Mutations in a minibinder against BamE

The target is outer membrane protein assembly factor BamE from Pseudomonadota.

Target sequence: MNKTKLISACCGLALLGGCASFQLGNDFNLTQFASQIRHGVTSQAEVKAWLGSPQSQGVVVDRDGEQLQRWLYYYSQGTLGNMNNARMKTLEVQFDQNGIVRSYNWSGQ

Starting binder: DSGSDDSSESFSSFLRSQKQVLMMYAQKVLDKFEEILKDDGSEEARAEARKMLKDLSEFYRRQLEEFEEMRNNQ

None of these binders was made or assayed; their structures and binding effects are all predictions.

1. Q: Binder strand residue D5 rests against target H39, S103 and Y104, pairing backbones with Y104. What does D5T do? A: It is predicted to be tolerated, and the start remains the running best. Threonine keeps the pairing and adds a hydrogen bond to the Y104 backbone, but leaves S103, while binder Q18 loses its bond to target T90. Gains and losses may cancel.

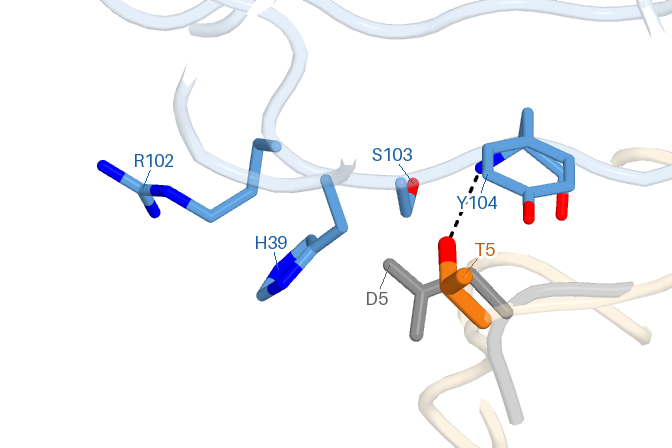
D5T beside target H39 and Y104, with the old side chain gray, the new one orange and target residues blue. Only one of the repeated predictions is pictured each time, with dashes for its possible hydrogen bonds; only those that persist from model to model count as bonds in the text.

2. Q: In the binder's second helix, F59 lies against target M83 and A86. How does F59L fare? A: The mutation is predicted to be damaging and is dropped. Leucine only grazes A86, suggesting that it lacks the ring's reach across this nonpolar part of the target loop.

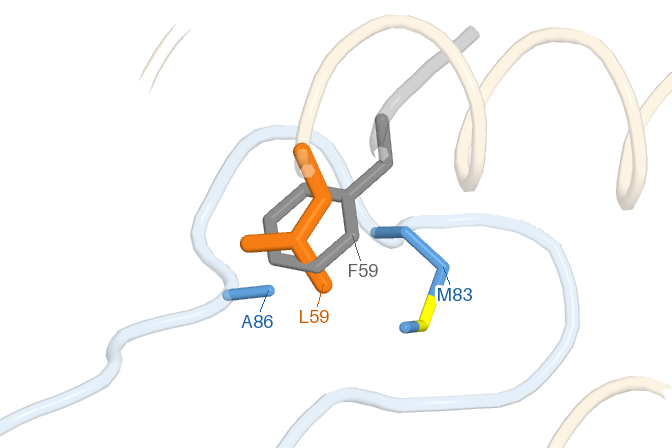
F59L with target M83 and A86.

3. Q: What if binder D5, next to target H39, S103 and Y104, undergoes D5Y? A: This variant is predicted to be advantageous and becomes the running best. Tyrosine retains the backbone pairing, lies against H39 and Y104, and hydrogen-bonds to H39. Binder D6 also meets target N105, although binder S10 and Q18 each lose a hydrogen bond. A broad ring probably covers this patch better than a short side chain.

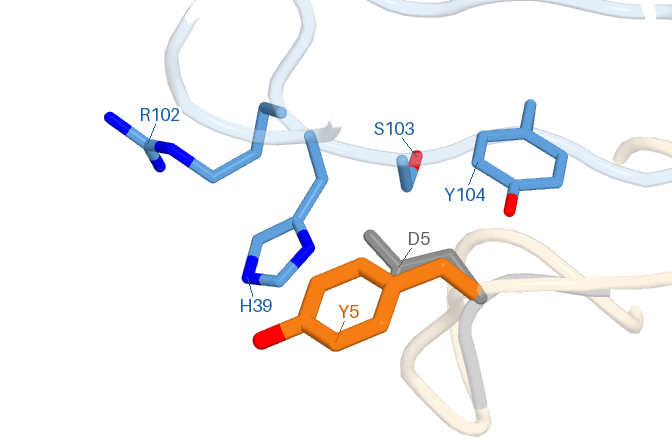
D5Y with target H39, R102, S103 and Y104.

4. Q: Binder strand residue S2 contacts target S107, and K32 in the first helix brushes target L80. What follows from S2A with K32L? A: The pair is predicted to be damaging and is not kept. A2 still meets S107 and L32 reaches target L15, but binder D1 loses its packing against target W106, and binder Y25 loses target G78 and M83. Those losses may explain the cost, which cannot be assigned to either mutation.

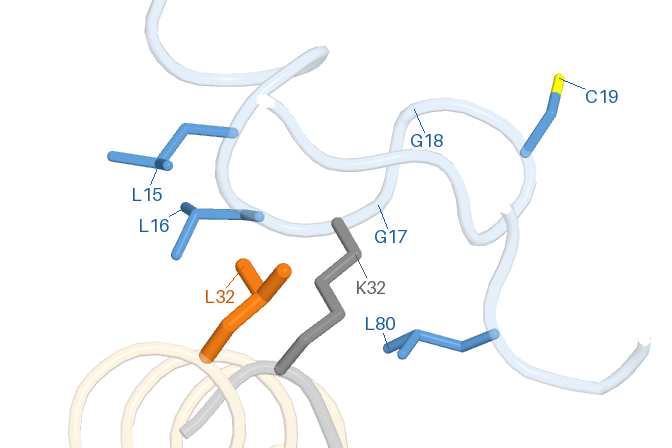
K32L with target L15 through C19 and L80.

5. Q: S10, in the binder's first helix, hydrogen-bonds to target N105. What is the effect of S10N? A: It is predicted to be severely damaging, so serine stays. Asparagine bonds to target Q94 instead, and binder F14 trades its backbone hydrogen bond to target E92 for packing. The helix may sit differently, but new bonds also form nearby, and the contacts do not explain so large a penalty.

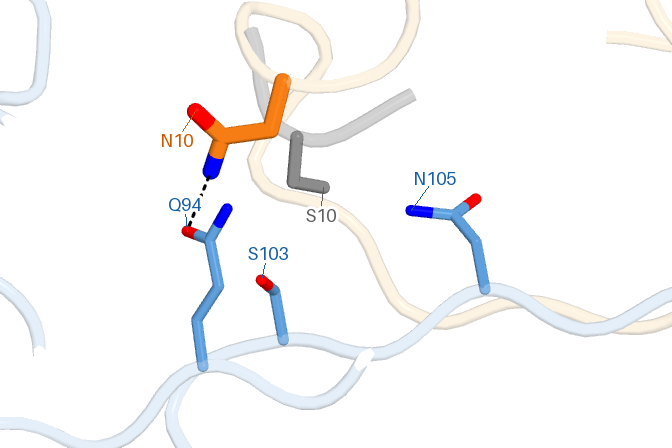
S10N with target Q94, S103 and N105.

6. Q: In the same helix, binder E9 lies along target R63 and bonds to its backbone, while binder F11 skims target N105. How do E9W and F11L fare together? A: The variant is predicted to be highly damaging and is set aside. Tryptophan touches R63 without the hydrogen bond, and L11 remains marginal. Removing an acid beside arginine is a plausible cause, but F11L may contribute.

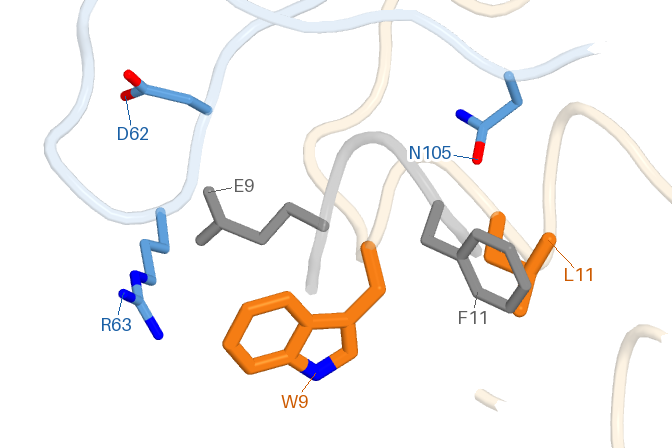
E9W and F11L with target D62, R63 and N105.

7. Q: Binder strand residue G3 pairs its backbone with that of target W106. What does G3W do? A: A strongly damaging effect is predicted, and glycine is retained. The pairing disappears, tryptophan hardly reaches target Y104 and N105, and binder D1 comes away from W106. There is probably no room for such bulk where the strands meet.

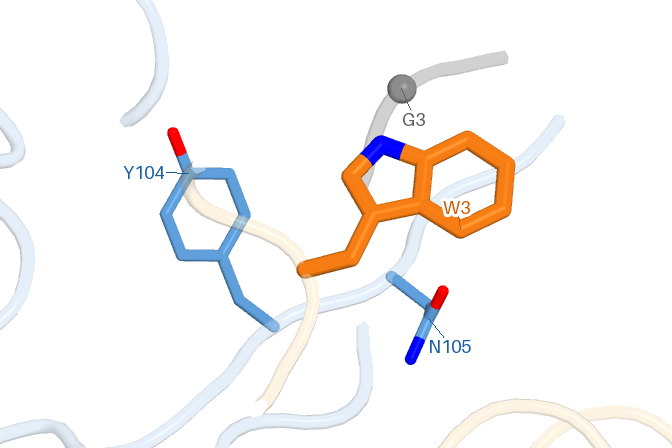
G3W with target Y104 and N105, the old binder overlaid on the new pose.

8. Q: Binder S2 touches target S107, and binder S10 bonds to target N105. What happens with S2R and S10E? A: Together they are predicted to be very damaging, and neither is kept. No reliable bound structure emerges. Either long, charged side chain might disturb the fit, and this variant cannot separate them.

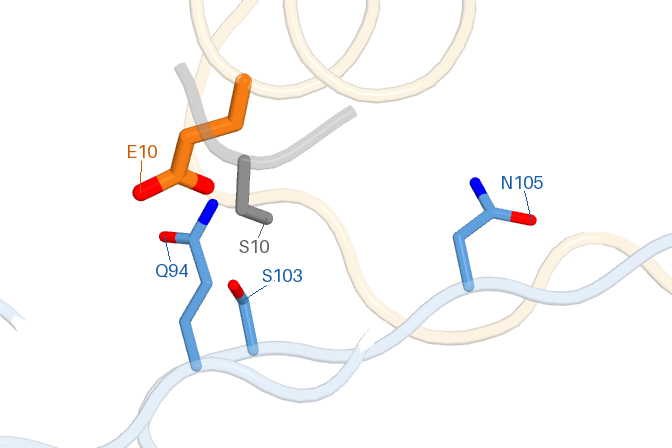
S10E with target Q94, S103 and N105.

9. Q: Binder D6, in the loop after the strand, contacts target N105, whereas D39 in the first helix has no stable target partner. What comes of D6G with D39A? A: The pair is predicted to be highly advantageous, and both mutations enter the running best. G6 only brushes target R102 and S103, but binder S4 and the S10 backbone gain hydrogen bonds to N105. Binder Y5 gains contact with R102 and loses its bond to target H39. Glycine's flexibility may let strand and helix settle, though D39A could share the credit.

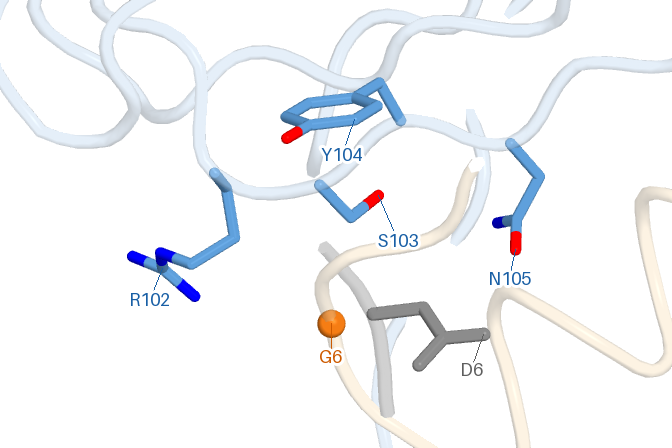
D6G with target R102 through N105.

10. Q: Binder Y5 now lies against target H39, R102 and Y104. How does Y5S compare? A: Serine is predicted to be damaging, so tyrosine stays. It preserves the backbone pairing and hydrogen-bonds to H39, but loses R102. Taken with aspartate and threonine, this suggests that the ring's surface matters more than a bond to H39.

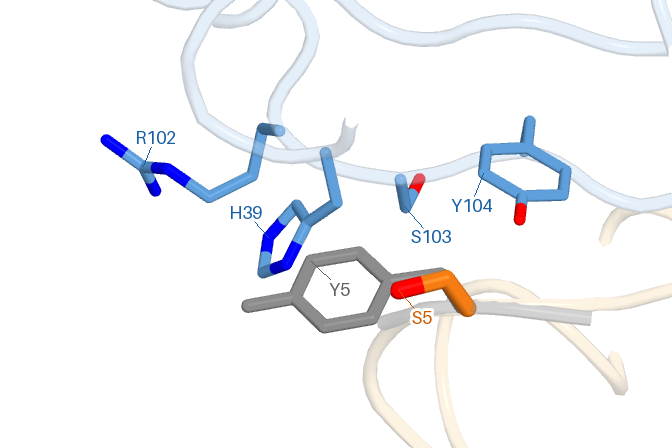
Y5S with target H39, R102, S103 and Y104.

11. Q: Binder S10 now bonds to target N105 through both backbone and side chain. What does S10E do alone? A: It is predicted to be tolerated, leaving the running best unchanged. Glutamate contacts target Q94 and bonds to target S103, perhaps offsetting the loss of the N105 bonds and of binder S17's bond to target E92. This casts suspicion on S2R in variant 8, but the neighboring binder loop has since changed and may accommodate more.

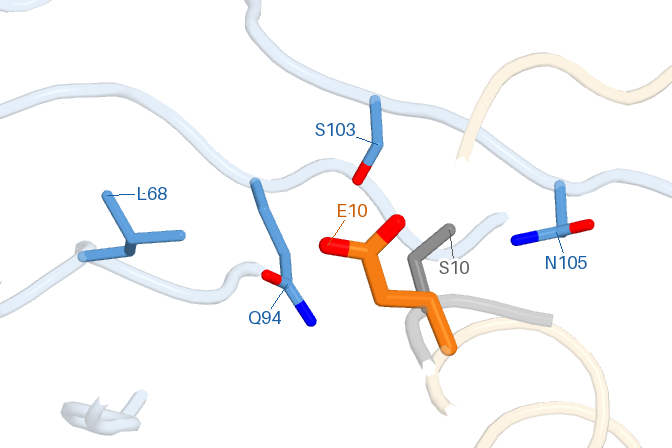
S10E with target L68, Q94, S103 and N105.

12. Q: L22 in the binder's first helix meets target M88, and binder loop residue D40 grazes target L16. What results from L22F with D40M? A: This combination is predicted to be severely damaging and is discarded. The binder cannot be placed with confidence. Phenylalanine might crowd M88, or methionine might unsettle the binder's loop, but the cause is unresolved.

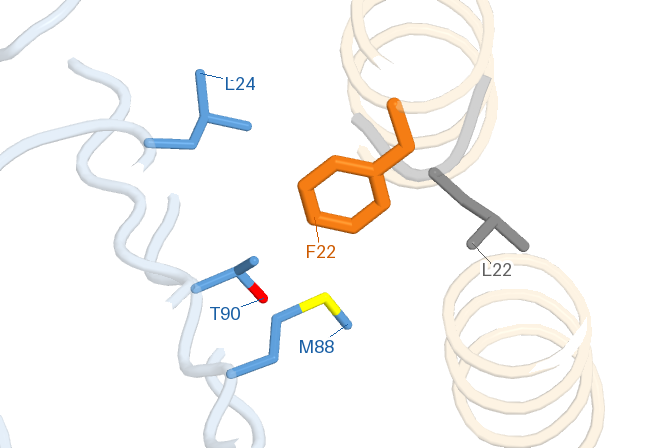
L22F with target L24, M88 and T90.

13. Q: F14, in the binder's first helix, sits on target T90, N105, W106 and S107. How does F14V fare? A: Valine is predicted to be strongly damaging and is not adopted. No dependable complex is modelled. A small, beta-branched side chain probably cannot span these target strands as the ring does, and it suits a helix less well.

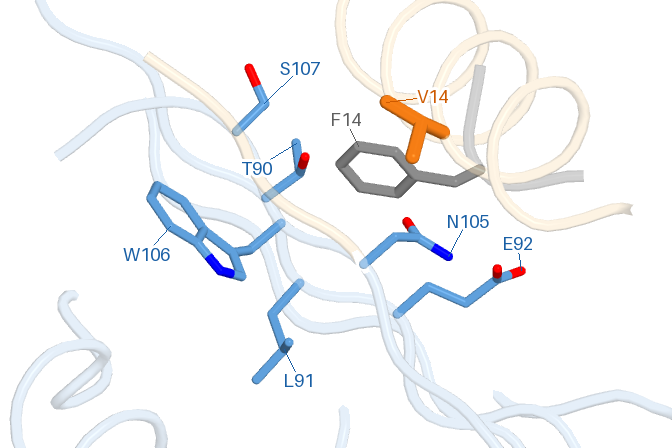
F14V with target T90, N105, W106 and S107.

14. Q: What about F14N, at the same binder contact with target T90 and N105 through S107? A: It too is predicted to be very damaging, and F14 remains. The bound arrangement is uncertain. Although much of this patch is polar, a small amide apparently cannot replace the broad, flat ring.

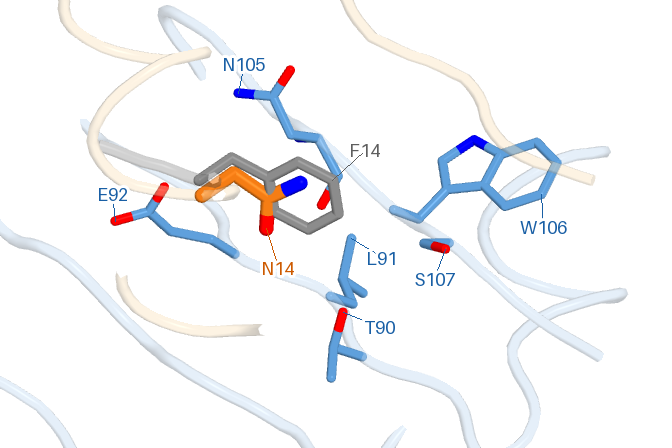
F14N with target T90, N105, W106 and S107.

15. Q: The binder's terminal D1 touches target W106 and pairs backbones with target G108, while binder F14 covers the patch around target T90. What do D1Q and F14T do? A: The prediction is a heavily damaging effect, so both are dropped. No trustworthy placement is found. Loss of the ring would fit the other F14 variants, though D1Q is not tested alone.

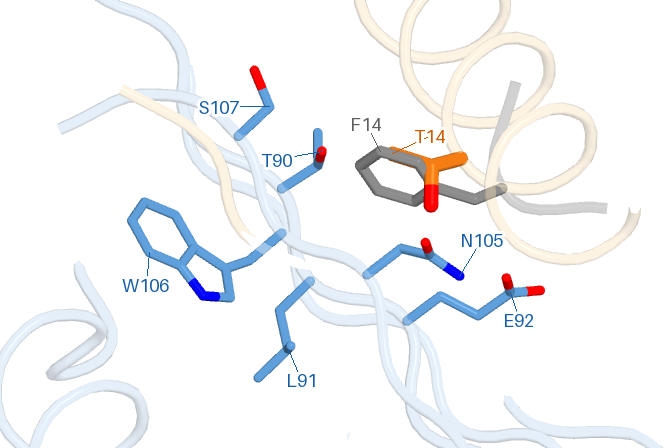
F14T with target T90, N105, W106 and S107.

16. Q: Y25, in the binder's first helix, contacts target L24, S76 and M83. What does Y25I bring? A: It is predicted to be advantageous and joins the running best. Isoleucine meets target F22, S76 and M88, while binder M24, V29 and M52 gain target L24, M83 and G81, respectively. Binder L22 loses M88, and binder S10 loses a bond to target N105. The compact hydrophobic side chain may let both helices nestle closer to this largely nonpolar surface.

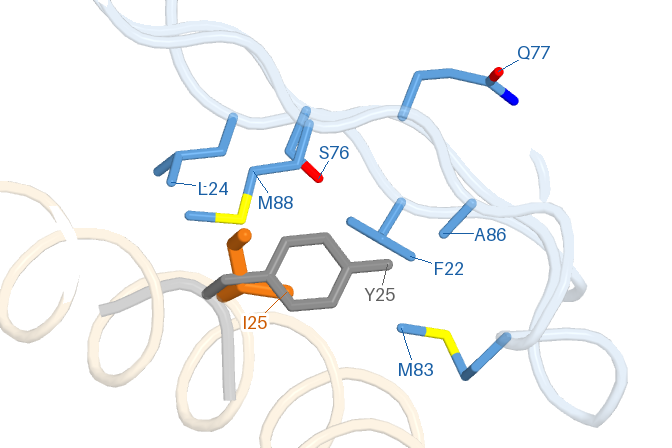
Y25I with target F22, L24, S76, M83 and M88.

17. Q: Binder D1 rests on target W106 and shares a backbone hydrogen bond with target G108. What is the effect of D1N? A: The mutation is predicted to be tolerated, and the running best keeps D1. Asparagine makes the same contacts, so the negative charge seems dispensable.

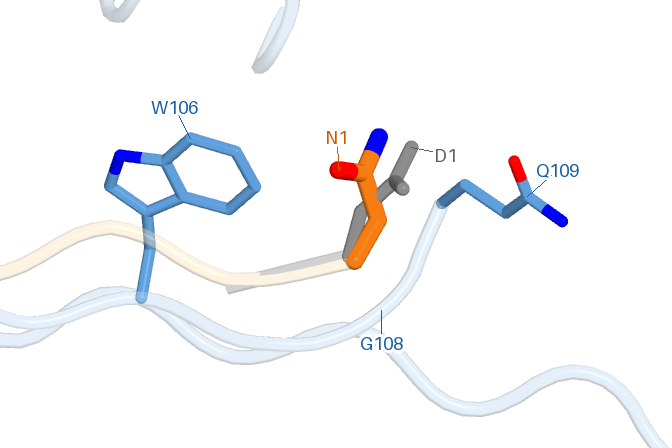
D1N with target W106, G108 and Q109.

The best design overall is variant 16, which carries D5Y, D6G, Y25I and D39A. It is predicted to be far better than the start, and its interface is modelled with confidence.

Final binder: DSGSYGSSESFSSFLRSQKQVLMMIAQKVLDKFEEILKADGSEEARAEARKMLKDLSEFYRRQLEEFEEMRNNQ

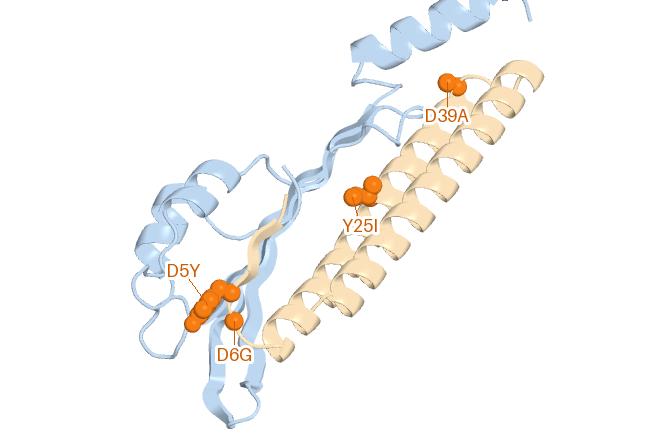
The final complex, with the target pale blue, the binder pale orange and side chains that differ from the start as orange spheres.

Against BamE, the predictions favor a binder whose positions 1, 3 and 5 pair backbones with target G108, W106 and Y104. Position 1 accepts aspartate or asparagine, position 3 prefers glycine to tryptophan, and position 5 does best with tyrosine against target H39, R102 and Y104. Glycine at 6 and alanine at 39 are favored as a pair.

Along the binder's helices, the predictions favor phenylalanine at 14 over the target strands, compact hydrophobic isoleucine at 25 near target F22 and M88, and phenylalanine at 59 against target M83 and A86. Polar contacts accompany these in the model: binder E9 forms a salt bridge with target R63, and binder S13 and S17 bond to target E92. Binder position 10 suits serine and tolerates glutamate with D6G and D39A present.

The predictions argue against shrinking binder positions 5, 14 or 59, putting bulk at 3, or using asparagine at 10, at least beside the original loop. They also disfavor S2A with K32L, S2R with S10E, E9W with F11L, and L22F with D40M, without establishing which member of each pair is responsible.